User: The target is a DUF5610 domain-containing protein from Xanthomonadales, possibly just one domain of it. The site spans strands, helices and nearby loops, and the binder is an antibody Fv.

Target: MENQSKYRVVAKAVKHHGDAGEQVYRASYRILDHIGEEIEASTGTHDFKDITSAFNEAFALGHERLRAMGVETLQ

Starting design: VH: QVQLQESGAGLVKPSETLSLTCGVAGGLLIYSYYSWIRQPPGKGLEWIGEIFTFGYTYYNPSLKSRVTISVDTSKSQFSLKLSSVTAADTAVYYCAREGPYDSWSRMFAYWGQGTLVTVSS VL: DIQMTQSPSILSASVGDRVTITCRASQSVGSEVAWYQQKPGKAPTLVIYDASKLQSGVPSRFSGTESGTEFTLTISSLQPDDFATYYCQQSLAIPFTFGQGTKLEIK

In silico complex, binder last:
Amino acid sequence: MENQSKYRVVAKAVKHHGDAGEQVYRASYRILDHIGEEIEASTGTHDFKDITSAFNEAFALGHERLRAMGVETLQ
Amino acid sequence: QVQLQESGAGLVKPSETLSLTCGVAGGLLIYSYYSWIRQPPGKGLEWIGEIFTFGYTYYNPSLKSRVTISVDTSKSQFSLKLSSVTAADTAVYYCAREGPYDSWSRMFAYWGQGTLVTVSS
Amino acid sequence: DIQMTQSPSILSASVGDRVTITCRASQSVGSEVAWYQQKPGKAPTLVIYDASKLQSGVPSRFSGTESGTEFTLTISSLQPDDFATYYCQQSLAIPFTFGQGTKLEIK
Repeated sequence: MENQSKYRVVAKAVKHHGDAGEQVYRASYRILDHIGEEIEASTGTHDFKDITSAFNEAFALGHERLRAMGVETLQ
Repeated sequence: QVQLQESGAGLVKPSETLSLTCGVAGGLLIYSYYSWIRQPPGKGLEWIGEIFTFGYTYYNPSLKSRVTISVDTSKSQFSLKLSSVTAADTAVYYCAREGPYDSWSRMFAYWGQGTLVTVSS
Repeated sequence: DIQMTQSPSILSASVGDRVTITCRASQSVGSEVAWYQQKPGKAPTLVIYDASKLQSGVPSRFSGTESGTEFTLTISSLQPDDFATYYCQQSLAIPFTFGQGTKLEIK
């Protein structure tokens, strides 16, 4: 049986400008319940040069948070 | 550049299981959602379900009792099984990957070319 | 399920026309709406995401707006390549749902 959670992690790479004006990204996630209500949200302060890296980090942080809440049982 | 391609039998008998595989030529992203979406001929689009790279699945409630989506990361593939098919399941089946990454949402920036599956005796 | 209702179902227009396609959500979806273009025999392609953001590689004549639960796709000066069927999609809540489509055809 596939793993299913009552909560969904949604992730976003948030655009930001670094000190030199270059475009960088920050990891942001939200955790939503089954009716779409936001339970938790967080935006990190680490600058990523690559949009995919920020997006992957956002998902990793959100799913790690679900595990800490005791709602995920898989690795 | 990610490229997605559906494969599987194009003809399935009623009551049997429809089985499709999506190959991801650029490789699976470590953390991403991949979806199956279908379109009956001449009609609109229906989201079937999604799988996260590490196996979390979410299905359209209308299909949940009959659908299984799975992923094989070693082969960079994910698959759809739809059991107990009827003529109503005749459609073009697409695999898709989410994007762009500067959005909160499951928006589908990457699509396979689609494969027609016909359910007929 | 959140229903997405498009209008019109068929839109006839000429090259150079300004055209607008409307999509209404049955409940609030915030800005979580995408627009897709689909040509016969082809997969849909993403045009607009987050209600108003232009996807990479899409011409600037395409734009999207939102007001409450109403979303629009506008093509400011229609080109031959733009004749296609257009779908809106809400991406806020599972199941993700699409409008029934708008066929944009040559007058």

How should I read the variants?

Expert: All structures and binding effects are computed, not measured. Numbering is sequential along each chain, not an antibody scheme. Binder residues are labelled heavy-chain or light-chain; the rest are the target's. The baseline is the best design so far.

User: The start has no reliable pose, so its contacts are unknown. If it acquires heavy-chain Y31F/Y56L/P100I and light-chain A93G, which way does binding move?

Expert: Upward, the model predicts, making this the baseline. Heavy-chain F31 rests against N56 and F59, and heavy-chain L56 against S5 and E72. The other two lack steady contacts, and no single swap can take the credit.

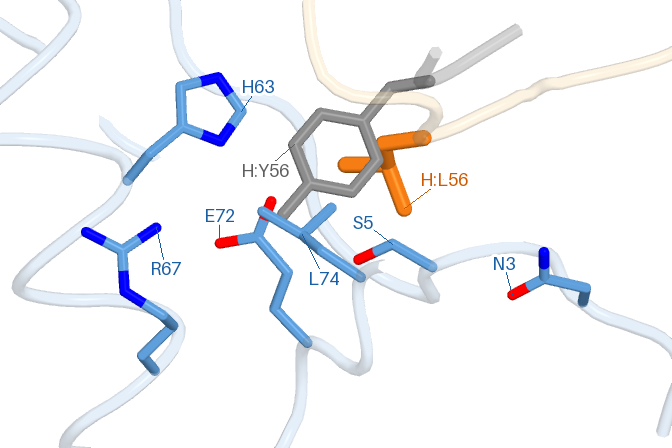
Heavy-chain Y56L, with the old side chain gray, the new one orange, and target residues including S5 and E72 blue. Throughout, dashed lines are the polar contacts of just the one model drawn; the discussion ignores those that don't recur across predictions.

User: Besides those contacts, heavy-chain Y33 touches F59 and hydrogen-bonds to H63 and the V9 backbone, while heavy-chain F52 meets F59 and H63. Does heavy-chain F31Q/Y33K/F52I/L56N leave binding unchanged?

Expert: No, predicted binding falls sharply, and no dependable pose remains. Stripping the aromatic rings from around F59 is a plausible cause.

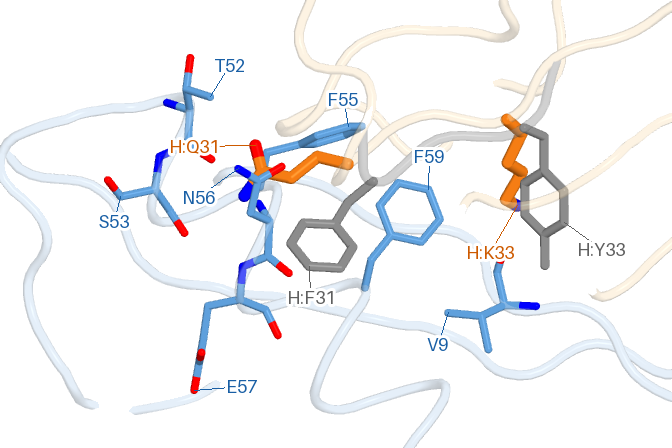
Heavy-chain F31Q/Y33K laid onto the baseline's pose, near target V9, N56 and F59.

User: Light-chain E32 only grazes R30. Would light-chain E32W, with heavy-chain F52Y beside F59 and H63, tighten or loosen the grip?

Expert: Tighten it, by prediction, so both carry forward. Light-chain W32 lies against V10 and L32, and heavy-chain Y52 against H63. Covering that hydrophobic strand patch may outweigh the salt bridges lost at R8.

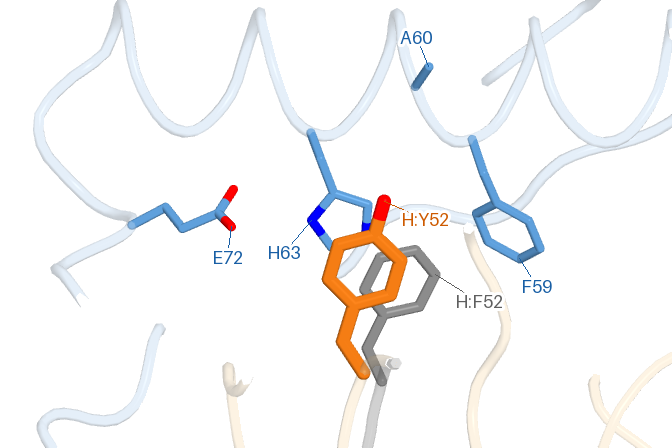
Heavy-chain F52Y with target F59 and H63.

User: Heavy-chain W104 spreads over V10, A11, K12, S28, Y29 and R30, sharing V10 with light-chain W32. What's the outcome of heavy-chain W104E plus light-chain W32I?

Expert: A large predicted reduction, with no trustworthy pose. The strand face probably favors broad rings over these smaller replacements.

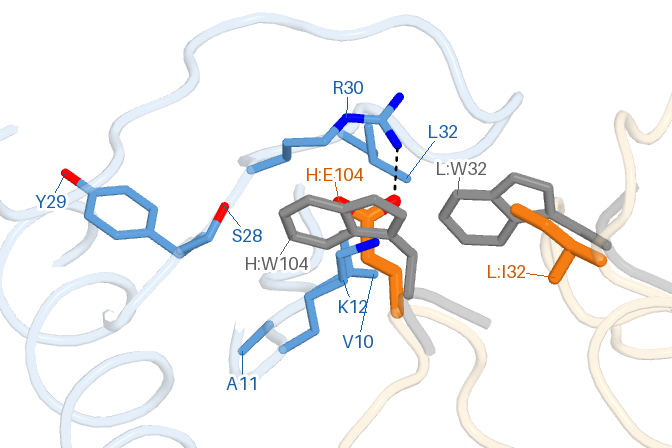
Heavy-chain W104E and light-chain W32I with target V10, K12, R30 and L32.

User: Heavy-chain F31 now contacts N56, and heavy-chain Y52 contacts H63. Rate heavy-chain F31N/Y52N.

Expert: Most likely neutral, as modelled, and the baseline stays. Both asparagines touch F59, and heavy-chain N52 hydrogen-bonds to H63. Heavy-chain F54 also settles onto F59 and H63, perhaps replacing the missing rings.

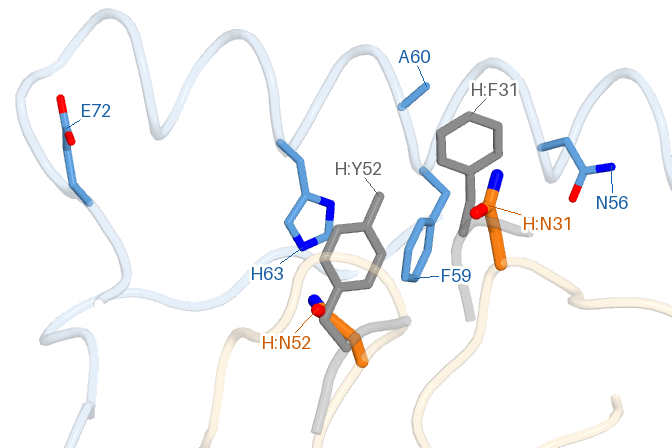
Heavy-chain F31N/Y52N with target N56, F59 and H63.

User: Heavy-chain S103 brushes A11 and K12, and light-chain F96 brushes R8. Does heavy-chain S103G with light-chain F96K outperform the baseline?

Expert: No, it is predicted to underperform. The glycine keeps the faint contacts, the lysine puts positive charge near R8, and heavy-chain Y101 loses its hydrogen bond to T52. Repulsion or a floppier loop could be responsible.

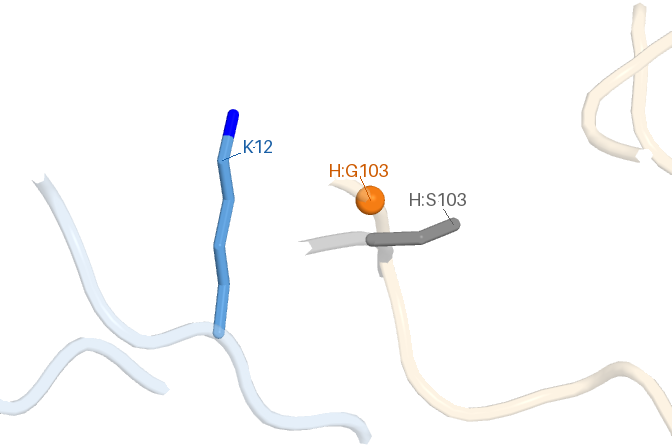
Heavy-chain S103G with target K12.

User: Heavy-chain F54 scarcely reaches Q75. If the baseline acquires heavy-chain F54Y, again with light-chain F96K near R8, where does binding go?

Expert: Upward in the prediction, and both are kept. Heavy-chain Y54 skims L74 and Q75, while heavy-chain Y58 gains Q4 and heavy-chain R106 gains F59. This time the lysine has no steady target contact, so it may escape repulsion. The swaps' own contacts hardly explain the gain.

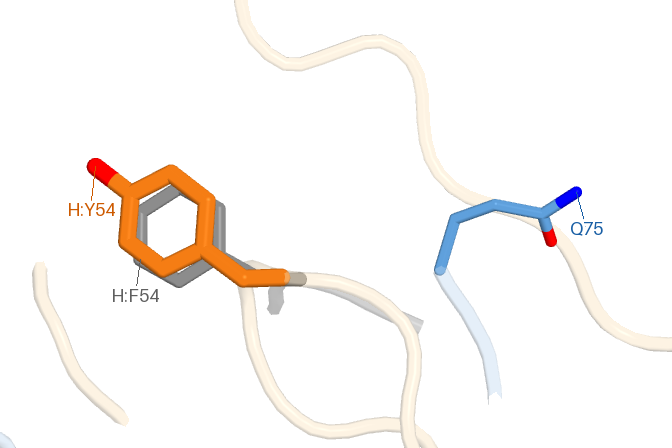
Heavy-chain F54Y with target Q75.

User: Heavy-chain D102 lightly touches K12 and A13, and heavy-chain W104 still covers the strands. Does heavy-chain D102E/W104D leave binding unchanged?

Expert: No, computed binding goes down. The glutamate stays peripheral. The aspartate keeps V10, A11 and K12 and forms a salt bridge with R30, but loses S28 and Y29. Pairing charges apparently cannot replace the ring's coverage.

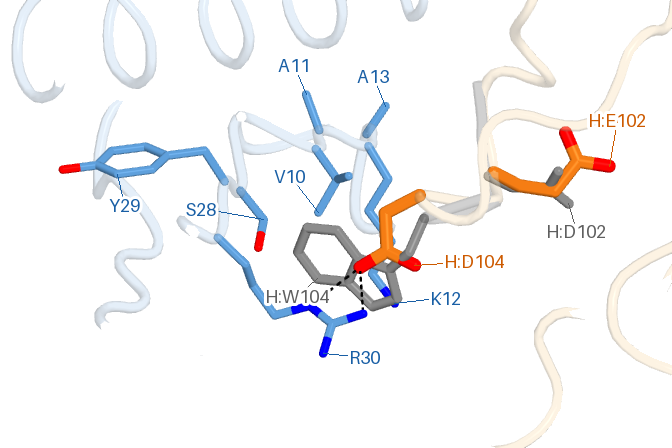
Heavy-chain D102E/W104D with target K12, S28, Y29 and R30.

User: Neither heavy-chain L29 nor light-chain G30 makes steady contact. Would heavy-chain L29F with light-chain G30K tighten or loosen the grip?

Expert: Tighten it, as modelled, giving a new baseline. Light-chain K30 hydrogen-bonds to the G36 backbone, plausibly thanks to its reach. Heavy-chain F29 stays off the target but may act indirectly, since heavy-chain Y52 gains F59 and heavy-chain Y54 settles against L74.

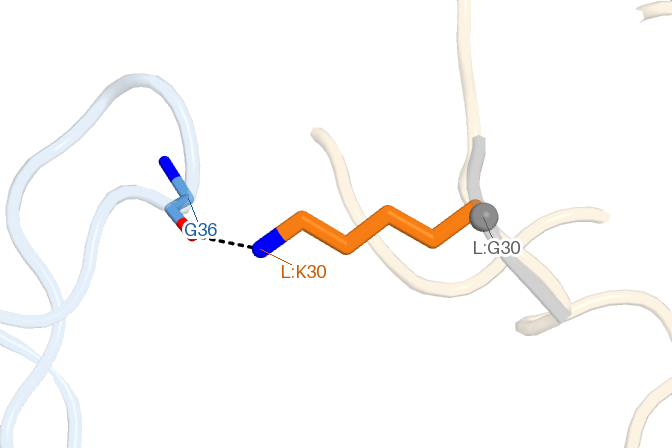
Light-chain G30K with target G36.

User: Heavy-chain Y33 holds F59 and H63. Heavy-chain Y58 lines S5, Y7 and R8, hydrogen-bonding to the Y7 backbone. What comes of heavy-chain Y33D/Y58R?

Expert: A steep predicted reduction, with no credible pose. Losing both rings probably costs packing, and the arginine may repel R8.

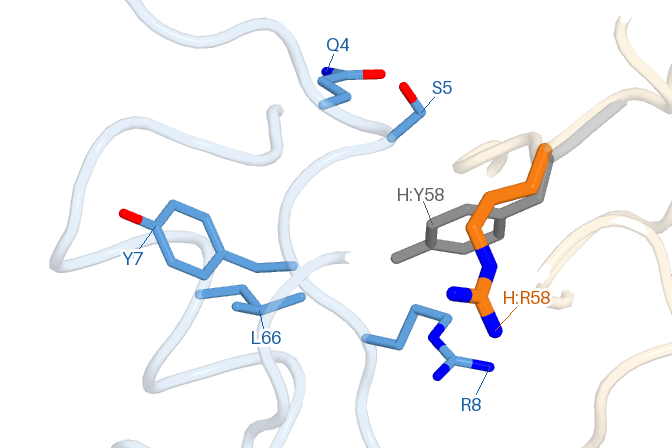
Heavy-chain Y58R laid onto the baseline's pose, near target S5, Y7 and R8.

User: Heavy-chain S32 grazes N56, and heavy-chain I100 grazes F55. Rate heavy-chain S32I/I100P.

Expert: Very harmful, the model suggests. The new isoleucine meets F55, but the proline makes no lasting contact. Heavy-chain Y54 loses L74, and heavy-chain R106 its hydrogen bond to the V9 backbone. Added bulk or proline's rigidity may distort the loops.

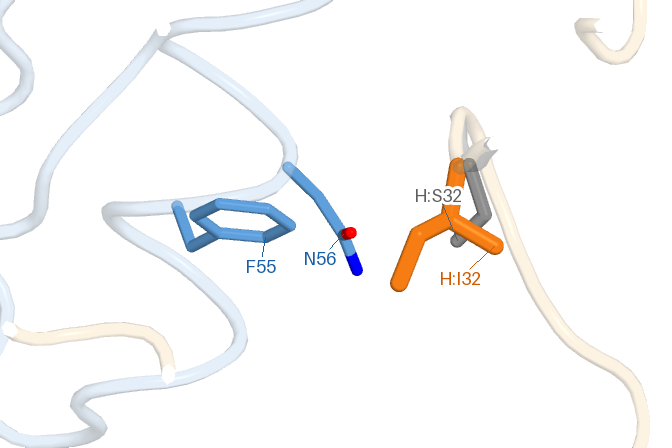
Heavy-chain S32I with target F55 and N56.

User: Heavy-chain Y52 contacts F59 and H63. Heavy-chain Y101 nestles against I51, T52 and F55, hydrogen-bonds to T52, and pairs backbones with A13. Does heavy-chain Y52F/Y101L outperform the baseline?

Expert: No, it is predicted to fall far short. The phenylalanine keeps both contacts, and the leucine keeps A13, I51 and F55 but loses T52. That points to the ring and hydroxyl of heavy-chain Y101, though neither swap is isolated.

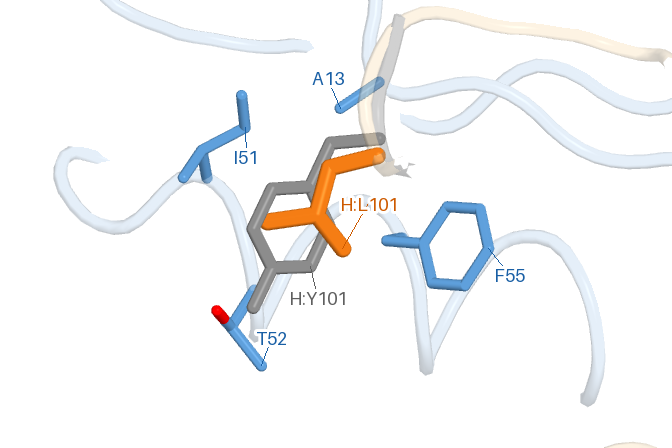
Heavy-chain Y101L with target A13, I51, T52 and F55.

User: Heavy-chain Y54 leans on L74, and heavy-chain S103 skims A11 and K12. With heavy-chain Y54V/S103I, which way would binding move?

Expert: Far downward, by prediction. The valine seems too short to reach L74, the isoleucine's contacts stay faint, and heavy-chain R106 shifts from F59 to V10.

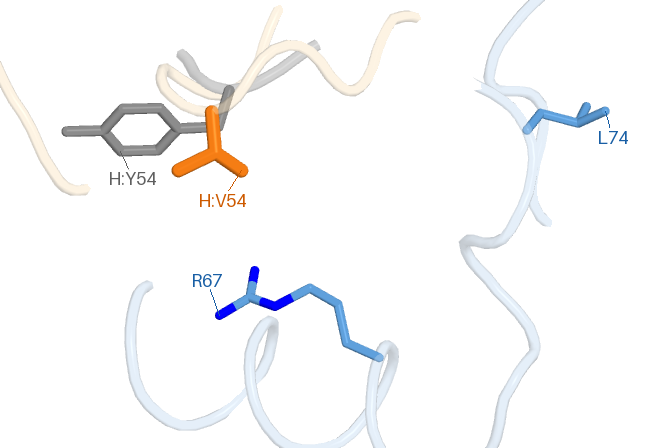
Heavy-chain Y54V with target R67 and L74.

User: Heavy-chain Y33 touches F59 and hydrogen-bonds to H63, while light-chain K30 bonds to G36. Does heavy-chain Y33S with light-chain K30S leave binding unchanged?

Expert: No, expected binding drops. Both hydrogen bonds vanish, and heavy-chain S33 hardly reaches F59. Heavy-chain F31 and heavy-chain Y54 move onto F59, perhaps cushioning the loss.

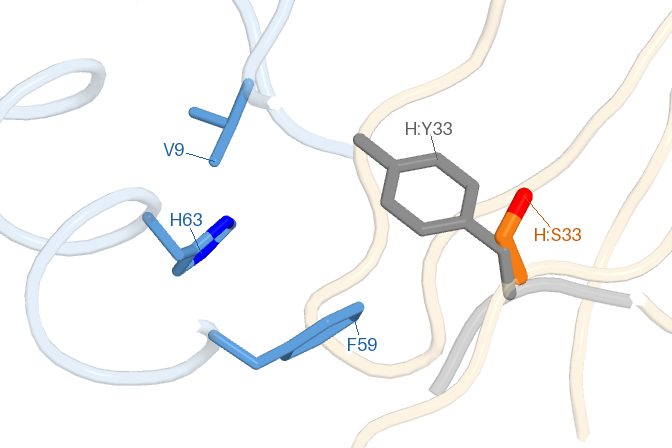
Heavy-chain Y33S with target V9, F59 and H63.

User: Heavy-chain L28 and heavy-chain I30 brush N56, heavy-chain E98 lacks steady contact, and heavy-chain R106 links the V9 backbone with F59. Would heavy-chain L28S/I30G/E98S/R106P tighten or loosen the grip?

Expert: Loosen it greatly, in the model. The proline only grazes V10, and the other three hold no contact. Proline cannot donate arginine's hydrogen bond, a likely cost, although the other swaps may also reshape the loops.

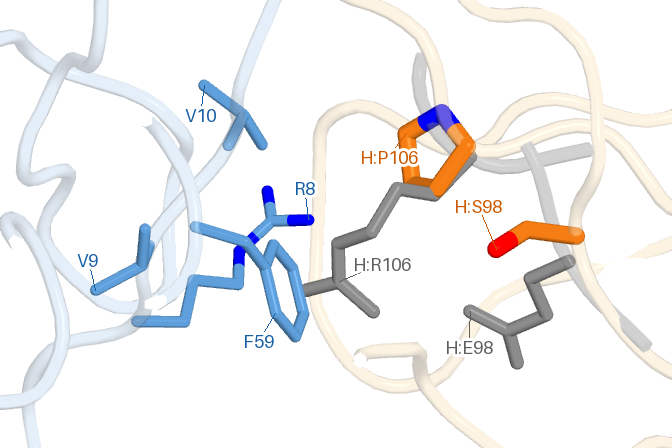
Heavy-chain E98S/R106P with target R8, V9, V10 and F59.

User: Which design comes out best?

Expert: The one carrying heavy-chain L29F/Y31F/F52Y/F54Y/Y56L/P100I and light-chain G30K/E32W/A93G/F96K. Its interface is confidently modelled, and its predicted binding far exceeds the start's.

Final design: VH: QVQLQESGAGLVKPSETLSLTCGVAGGLFIFSYYSWIRQPPGKGLEWIGEIYTYGLTYYNPSLKSRVTISVDTSKSQFSLKLSSVTAADTAVYYCAREGIYDSWSRMFAYWGQGTLVTVSS VL: DIQMTQSPSILSASVGDRVTITCRASQSVKSWVAWYQQKPGKAPTLVIYDASKLQSGVPSRFSGTESGTEFTLTISSLQPDDFATYYCQQSLGIPKTFGQGTKLEIK

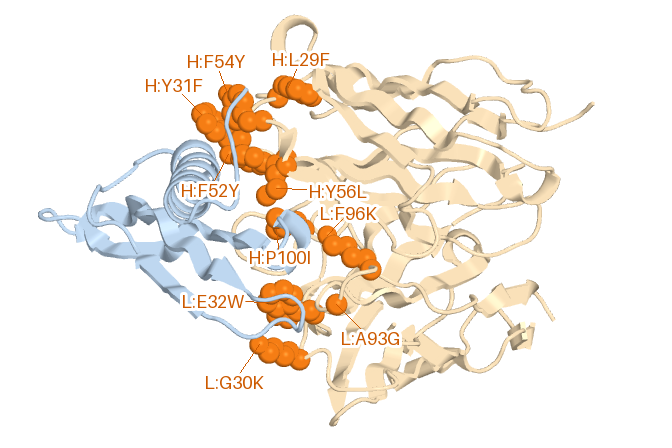
The final complex, with the target pale blue, the binder pale orange, and side chains that differ from the start as orange spheres.

User: What does this target want from a binder?

Expert: The predictions favor aromatic coverage backed by hydrogen bonds, though grouped swaps leave individual roles inferred. On the strands, they favor tryptophans at heavy-chain 104 and light-chain 32. On the helices, they favor tyrosines at heavy-chain 101, against T52 and F55, and heavy-chain 33, against F59 and H63. Heavy-chain positions 31 and 52 seem more forgiving, accepting asparagines together.

Around the rim, they favor tyrosines at heavy-chain 58, by Y7, and heavy-chain 54, by L74. Long hydrogen-bond donors suit heavy-chain 106 and light-chain 30, which reach the target's backbone.

They disfavor trading the main rings for small or charged side chains, placing proline at heavy-chain 100 or 106, and bringing positive charge close to R8.